# Reading a nanobody's interface with an ABM domain protein

The target is an ABM domain-containing protein from Bacillales, and the binder is a 118-residue nanobody.

Target sequence: MKNEQYVMELVLFKLKEGTDKDSFHKAAAELSDALQTQLPGFKERQLLHTSDETQWTDIVYWSDMQMAVAAMEKLKSVPAFQTFASMIDSKDIHLLHLIPVNLET

Starting nanobody: QVQLQESGGGLVQPGGSLRLSCIASGRTSLVNLYGWFRQVPGKERTFVSGIERENGSTYYVNSVKGRFTISRDRAKNTVYLQMNSLKPEDTAVYYCAALIAYLGLSYWGQGTQVTVSS

The site spans the target's strands (V11, F13, D58, V60, H94 to H97), helices (including M65, V69, M72, E73, K76, F81 and F84) and loop residues (I88 to S90, I93). The nanobody meets it with all three CDR loops and part of its framework. Numbering is sequential along each chain, with no antibody scheme applied.

Every structure and outcome here comes from a model's prediction, and none from an experiment. Each mutant is compared with the parent sequence, meaning the best design up to that point.

## N55S and G104P

What happens when the nanobody takes serine at CDR2 position 55 and proline at CDR3 position 104?

Prediction: The mutant is superior by the score and becomes the parent sequence. Position 55 only grazes target L96, before and after. G104 brushes target K76 and F81, P104 only K76, and the binder's L103 loses its packing against target S90. These contacts do not explain the gain. Proline may stiffen the loop, but neither mutation is tested alone.

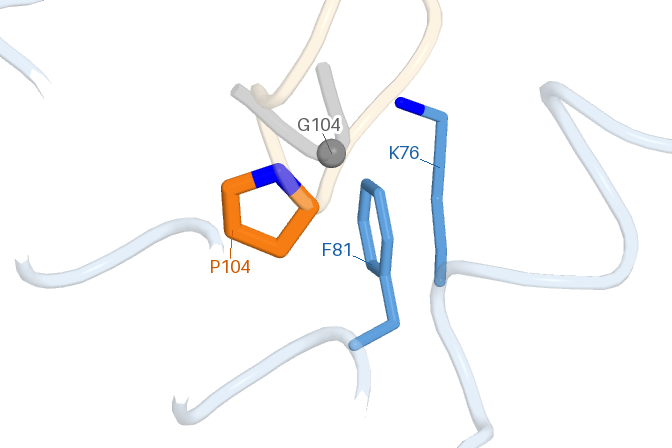
G104P beside target K76 and F81, with the old side chain gray, the new one orange and the target's residues blue. The close-ups each come from a single predicted structure, whose polar contacts are dashed; the description keeps to bonds found in a majority of the models.

## Y102R

How does arginine fare in place of this CDR3 tyrosine?

Prediction: Predicted binding is greatly reduced, and the model cannot place the mutant reliably. Y102 lies among target V11, F13, F81, F84, A85, I88 and I93 and hydrogen-bonds to target D58. Arginine could in principle pair with that aspartate, but burying a charge in such a hydrophobic pocket is probably too costly.

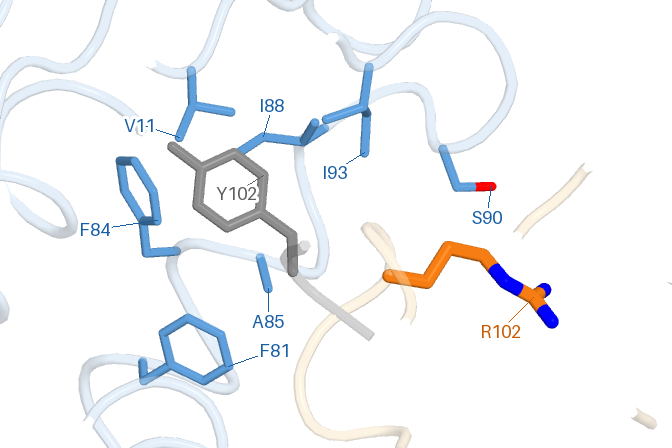
Y102R laid onto the parent's pose, with target V11, F81, F84 and I88.

## Y59K

What does a tyrosine-to-lysine mutation do in CDR2?

Prediction: This mutant is far inferior by the score, with no dependable binding mode. Y59 rests against target M65 and H97 and hydrogen-bonds to the H97 backbone. A flexible, charged lysine presumably cannot replace a flat ring that also holds a hydroxyl in position.

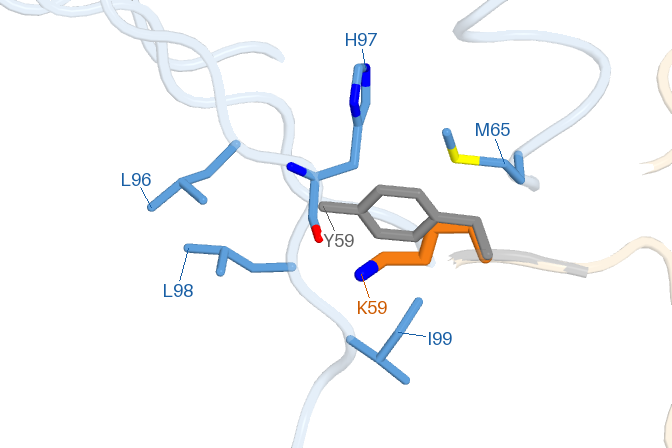
Y59K laid onto the parent's pose, near target M65, L96 and H97.

## L103Q

What follows when a CDR3 leucine becomes glutamine?

Prediction: Predicted binding is improved, and L103Q is carried forward. The parent's L103 has no lasting contact with the target. Q103 hydrogen-bonds to the backbone of target I88 and lies against S90 and I93, so a long polar side chain seems to suit this loop. Next door, the binder's Y102 gains packing against target D58 and gives up F81 and I93.

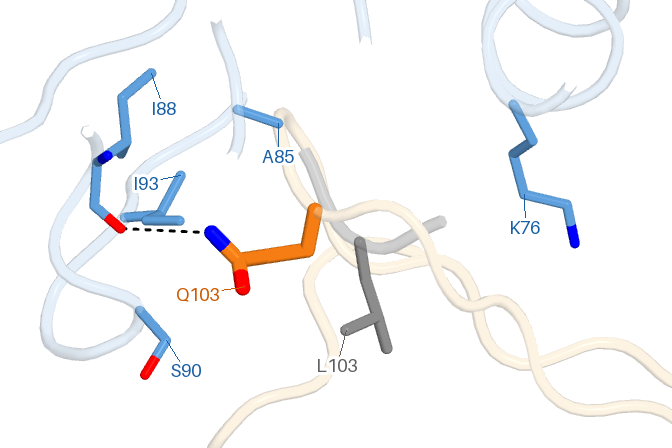
L103Q among target I88, S90 and I93.

## Y102K

How does lysine do at CDR3 position 102?

Prediction: Predicted binding is sharply reduced, and no trustworthy complex emerges. The parent's tyrosine packs against target V11, F13, D58, F84 and I88 while hydrogen-bonding to D58. As with arginine, the chance of a salt bridge apparently fails to repay the loss of the ring.

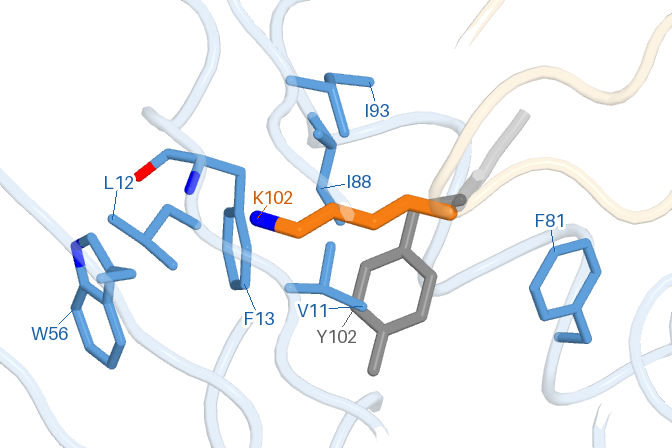
Y102K laid onto the parent's pose, with target V11, F13, F81 and I88.

## E52F and Q103W

What comes of placing aromatic residues in both CDR2 and CDR3?

Prediction: By the score the pair is far inferior, and its placement is uncertain. E52 touches target L96 and hydrogen-bonds to the H97 backbone, while Q103 bonds to the backbone of target I88. Large rings may fit poorly where polar groups meet the main chain, though either mutation could be responsible.

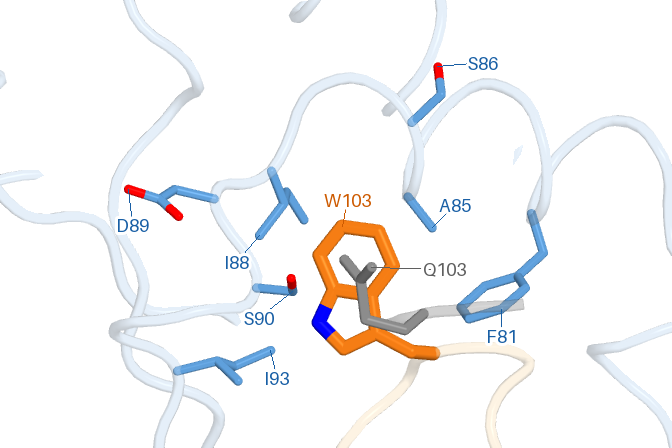
Q103W with target I88, D89, S90 and I93.

## E52D and Y102K

What if a shorter acid in CDR2 accompanies lysine in CDR3?

Prediction: Predicted binding is much reduced, again without a reliable pose. The mutations alter both E52's link to the target H97 backbone and Y102's fit in the pocket. Y102K alone is enough for such a drop, so this mutant says little about aspartate at 52.

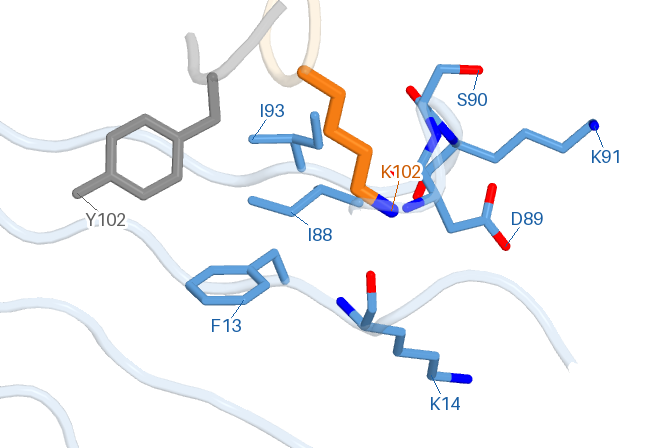
Y102K laid onto the parent's pose, near target F13, I88, S90 and I93.

## N32E and P104E

How does the nanobody respond to a new glutamate in each of CDR1 and CDR3?

Prediction: The mutant is inferior by the score, by a wide margin, and the model settles on no convincing complex. N32 hydrogen-bonds to the backbone of target I93 and packs against L95. P104 only skims target K76, F81 and A85. Losing the amide, freeing the loop or adding charge near hydrophobic residues could each contribute.

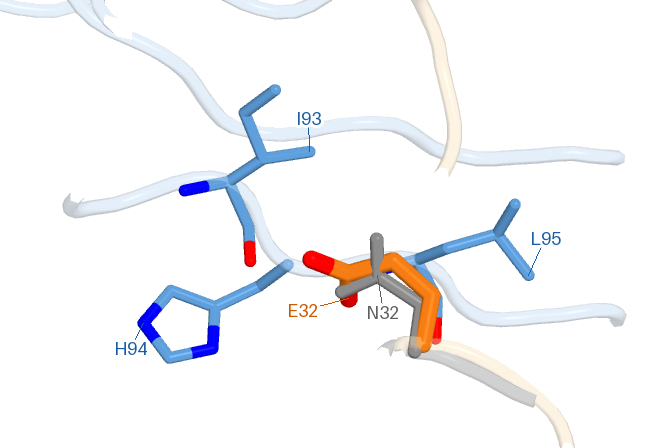
N32E beside target I93, H94 and L95.

## E52N

What does asparagine do in place of this CDR2 glutamate?

Prediction: Predicted binding is greatly improved, making this the new parent sequence. E52 contacts target L96 and the H97 backbone, whereas N52 hydrogen-bonds to the backbone of L95. A short, neutral amide can both donate and accept hydrogen bonds, and it probably sits against the strand more easily than a charged group. The gain comes even though the binder's Q103 loses its bond to target I88.

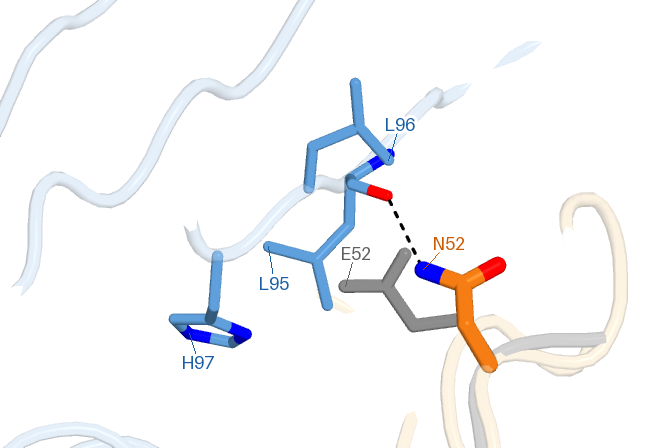
E52N alongside target L95, L96 and H97.

## E54N

How does the same exchange play out two residues along CDR2?

Prediction: Here predicted binding is reduced, so E54 stays. The glutamate hydrogen-bonds to target H94, which asparagine hardly reaches. This position likely needs the extra length or the charge to engage the histidine.

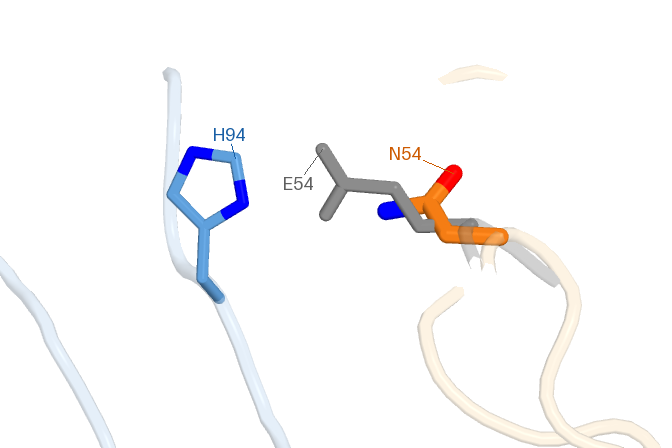
E54N next to target H94.

## A101N and S106R

What is the effect of enlarging two small CDR3 residues?

Prediction: The result is far inferior by the score, and the model is unsure where it sits. A101 fits against target L95, while S106 hydrogen-bonds to target E73 and K76. Asparagine may crowd the leucine, and arginine may be too long or be repelled by K76. The two effects cannot be separated.

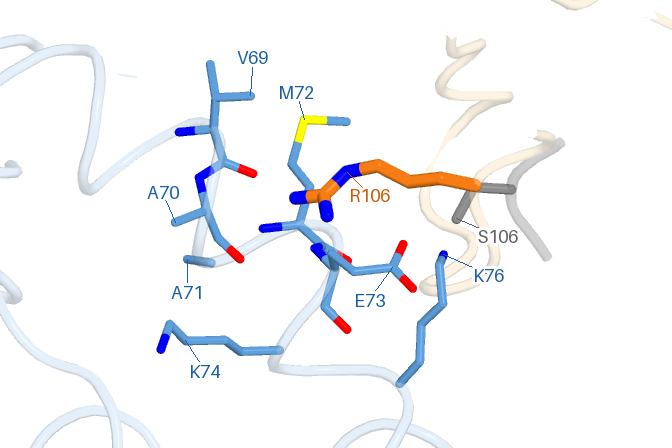
S106R laid onto the parent's pose, near target M72, E73 and K76.

## L33Y

What happens when tyrosine replaces a CDR1 leucine?

Prediction: The mutant is inferior by the score, and leucine is retained. L33 packs against target V69. Y33 instead reaches target M65, L95 and H97 and hydrogen-bonds to H97. The new contacts do not explain the decline, though giving up V69 may cost more than they return.

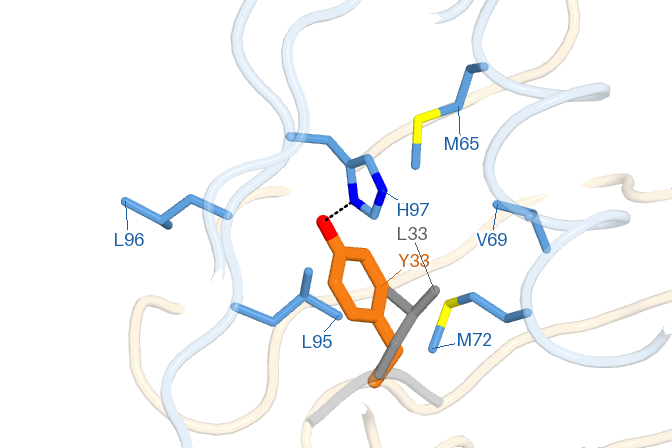
L33Y among target M65, V69, L95 and H97.

## S106N

How does asparagine compare with serine near the end of CDR3?

Prediction: Predicted binding is improved, and S106N joins the parent sequence. S106 hydrogen-bonds to target E73 and K76. N106 keeps the E73 bond, still packs against K76, and bonds to the backbone of target M72. Elsewhere, the binder's I100 backbone now bonds to K76, and Q103 regains its bond to the target I88 backbone. The amide seems to help seat the whole loop against the helix.

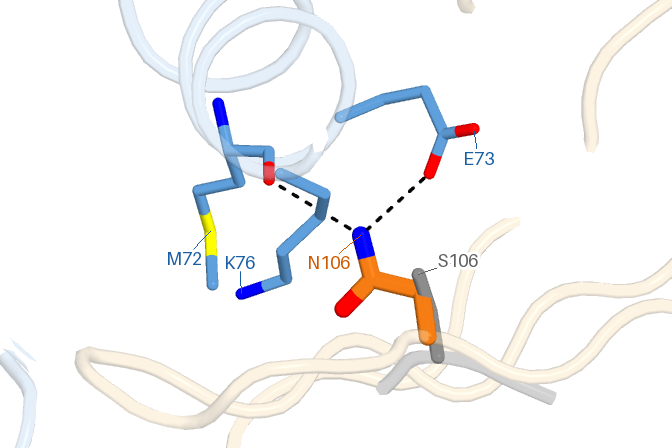
S106N with target M72, E73 and K76.

## Y102H

What does a histidine ring do at CDR3 position 102?

Prediction: Predicted binding is strongly reduced. H102 touches only target F81, giving up tyrosine's pocket contacts and its bond to D58. The nanobody shifts, and its N32, N52 and E54 lose their hydrogen bonds to target I93, L95 and H94, respectively. The smaller, more polar ring appears unable to anchor the pose.

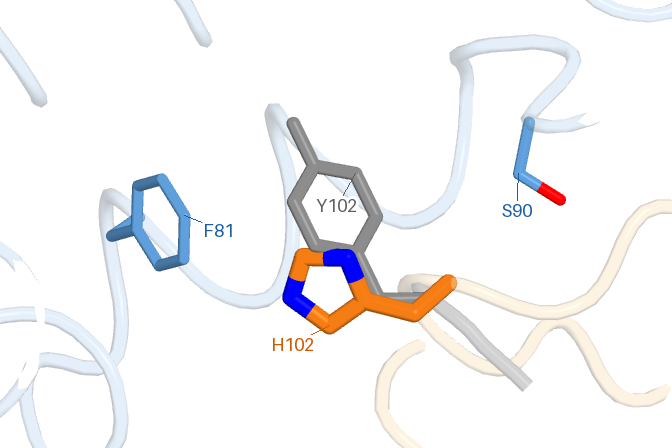
Y102H with target F81 and S90, the parent laid onto the mutant's pose.

## L105N

What results from swapping this CDR3 leucine for asparagine?

Prediction: Predicted binding is essentially unchanged, and the parent sequence stands. Both side chains merely brush target K76, which suggests that this position contributes little to the interface.

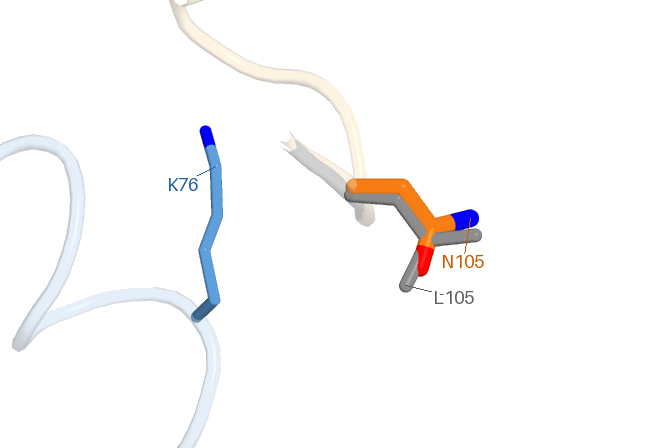
L105N near target K76.

## L30F

How does phenylalanine fare at CDR1 position 30?

Prediction: The mutant is about level by the score and is not adopted. Leucine and phenylalanine alike make only glancing contact with target S90, so the ring seems to find no surface to bury.

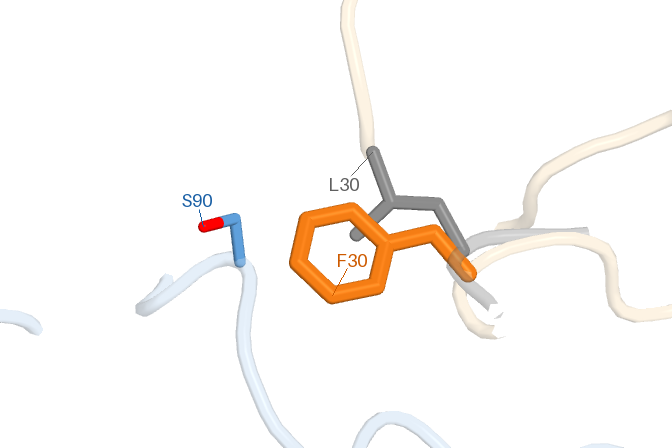
L30F near target S90.

## N52D and Y102L

What happens with aspartate in CDR2 and leucine in CDR3 together?

Prediction: The pair is inferior by the score and is set aside. D52 only grazes target L95, without asparagine's backbone bond. L102 still packs against target V11, F13 and I88 but loses F84 and D58, and the binder's Y59 loses its bond to the target H97 backbone. Leucine's hydrophobicity may preserve part of the pocket fit, but the cost cannot be assigned to either mutation alone.

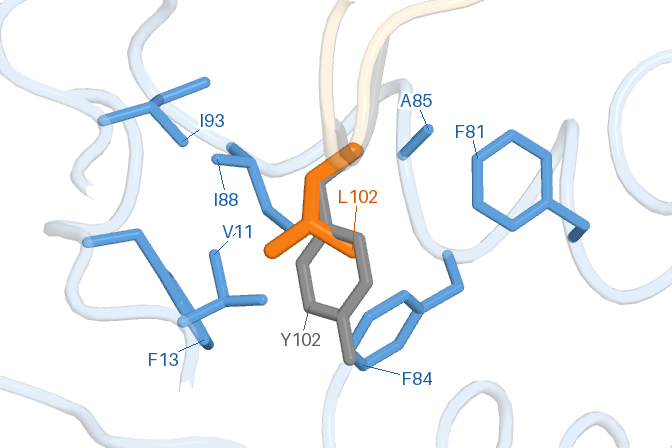
Y102L among target V11, F13, F84 and I88.

## The resulting design

The best design carries E52N, N55S, L103Q, G104P and S106N. It is far superior to the start by the score, and the model is confident in its interface.

Final nanobody: QVQLQESGGGLVQPGGSLRLSCIASGRTSLVNLYGWFRQVPGKERTFVSGINRESGSTYYVNSVKGRFTISRDRAKNTVYLQMNSLKPEDTAVYYCAALIAYQPLNYWGQGTQVTVSS

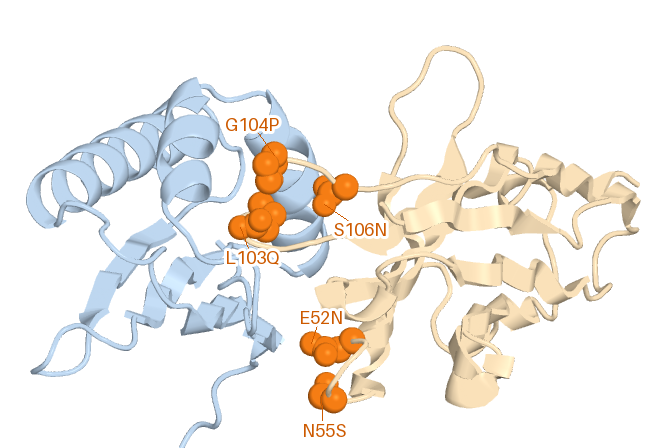
The whole final complex, with the target pale blue, the binder pale orange and the side chains that differ from the start as orange spheres.

## What this target wants from a binder

The predictions favor tyrosine at binder position 102, where a ring fills the pocket of target V11, F13, F84 and I88 and a hydroxyl can reach D58. Along the target's I93 to H97 stretch, they favor neutral asparagine at 52, glutamate at 54 facing H94, and tyrosine at 59 against M65 and H97. The binder's N32 also bonds to this stretch, though it is never changed alone.

Amides are favored in CDR3 too, with Q103 at the target's I88 to I93 loop and N106 at M72, E73 and K76. The binder's L33 is preferred to tyrosine beside target V69. Its F37, F47 and L99 supply further hydrophobic packing against the helix, but remain untested.

The predictions argue against arginine, lysine or histidine at 102, lysine at 59 and asparagine at 54. Bulky or charged replacements at 32, 52, 103, 104 and 106 deserve caution, although that evidence comes mostly from paired mutations, as does the case for keeping 101 small. The mutations tried at the peripheral positions 30 and 105 make little difference to predicted binding.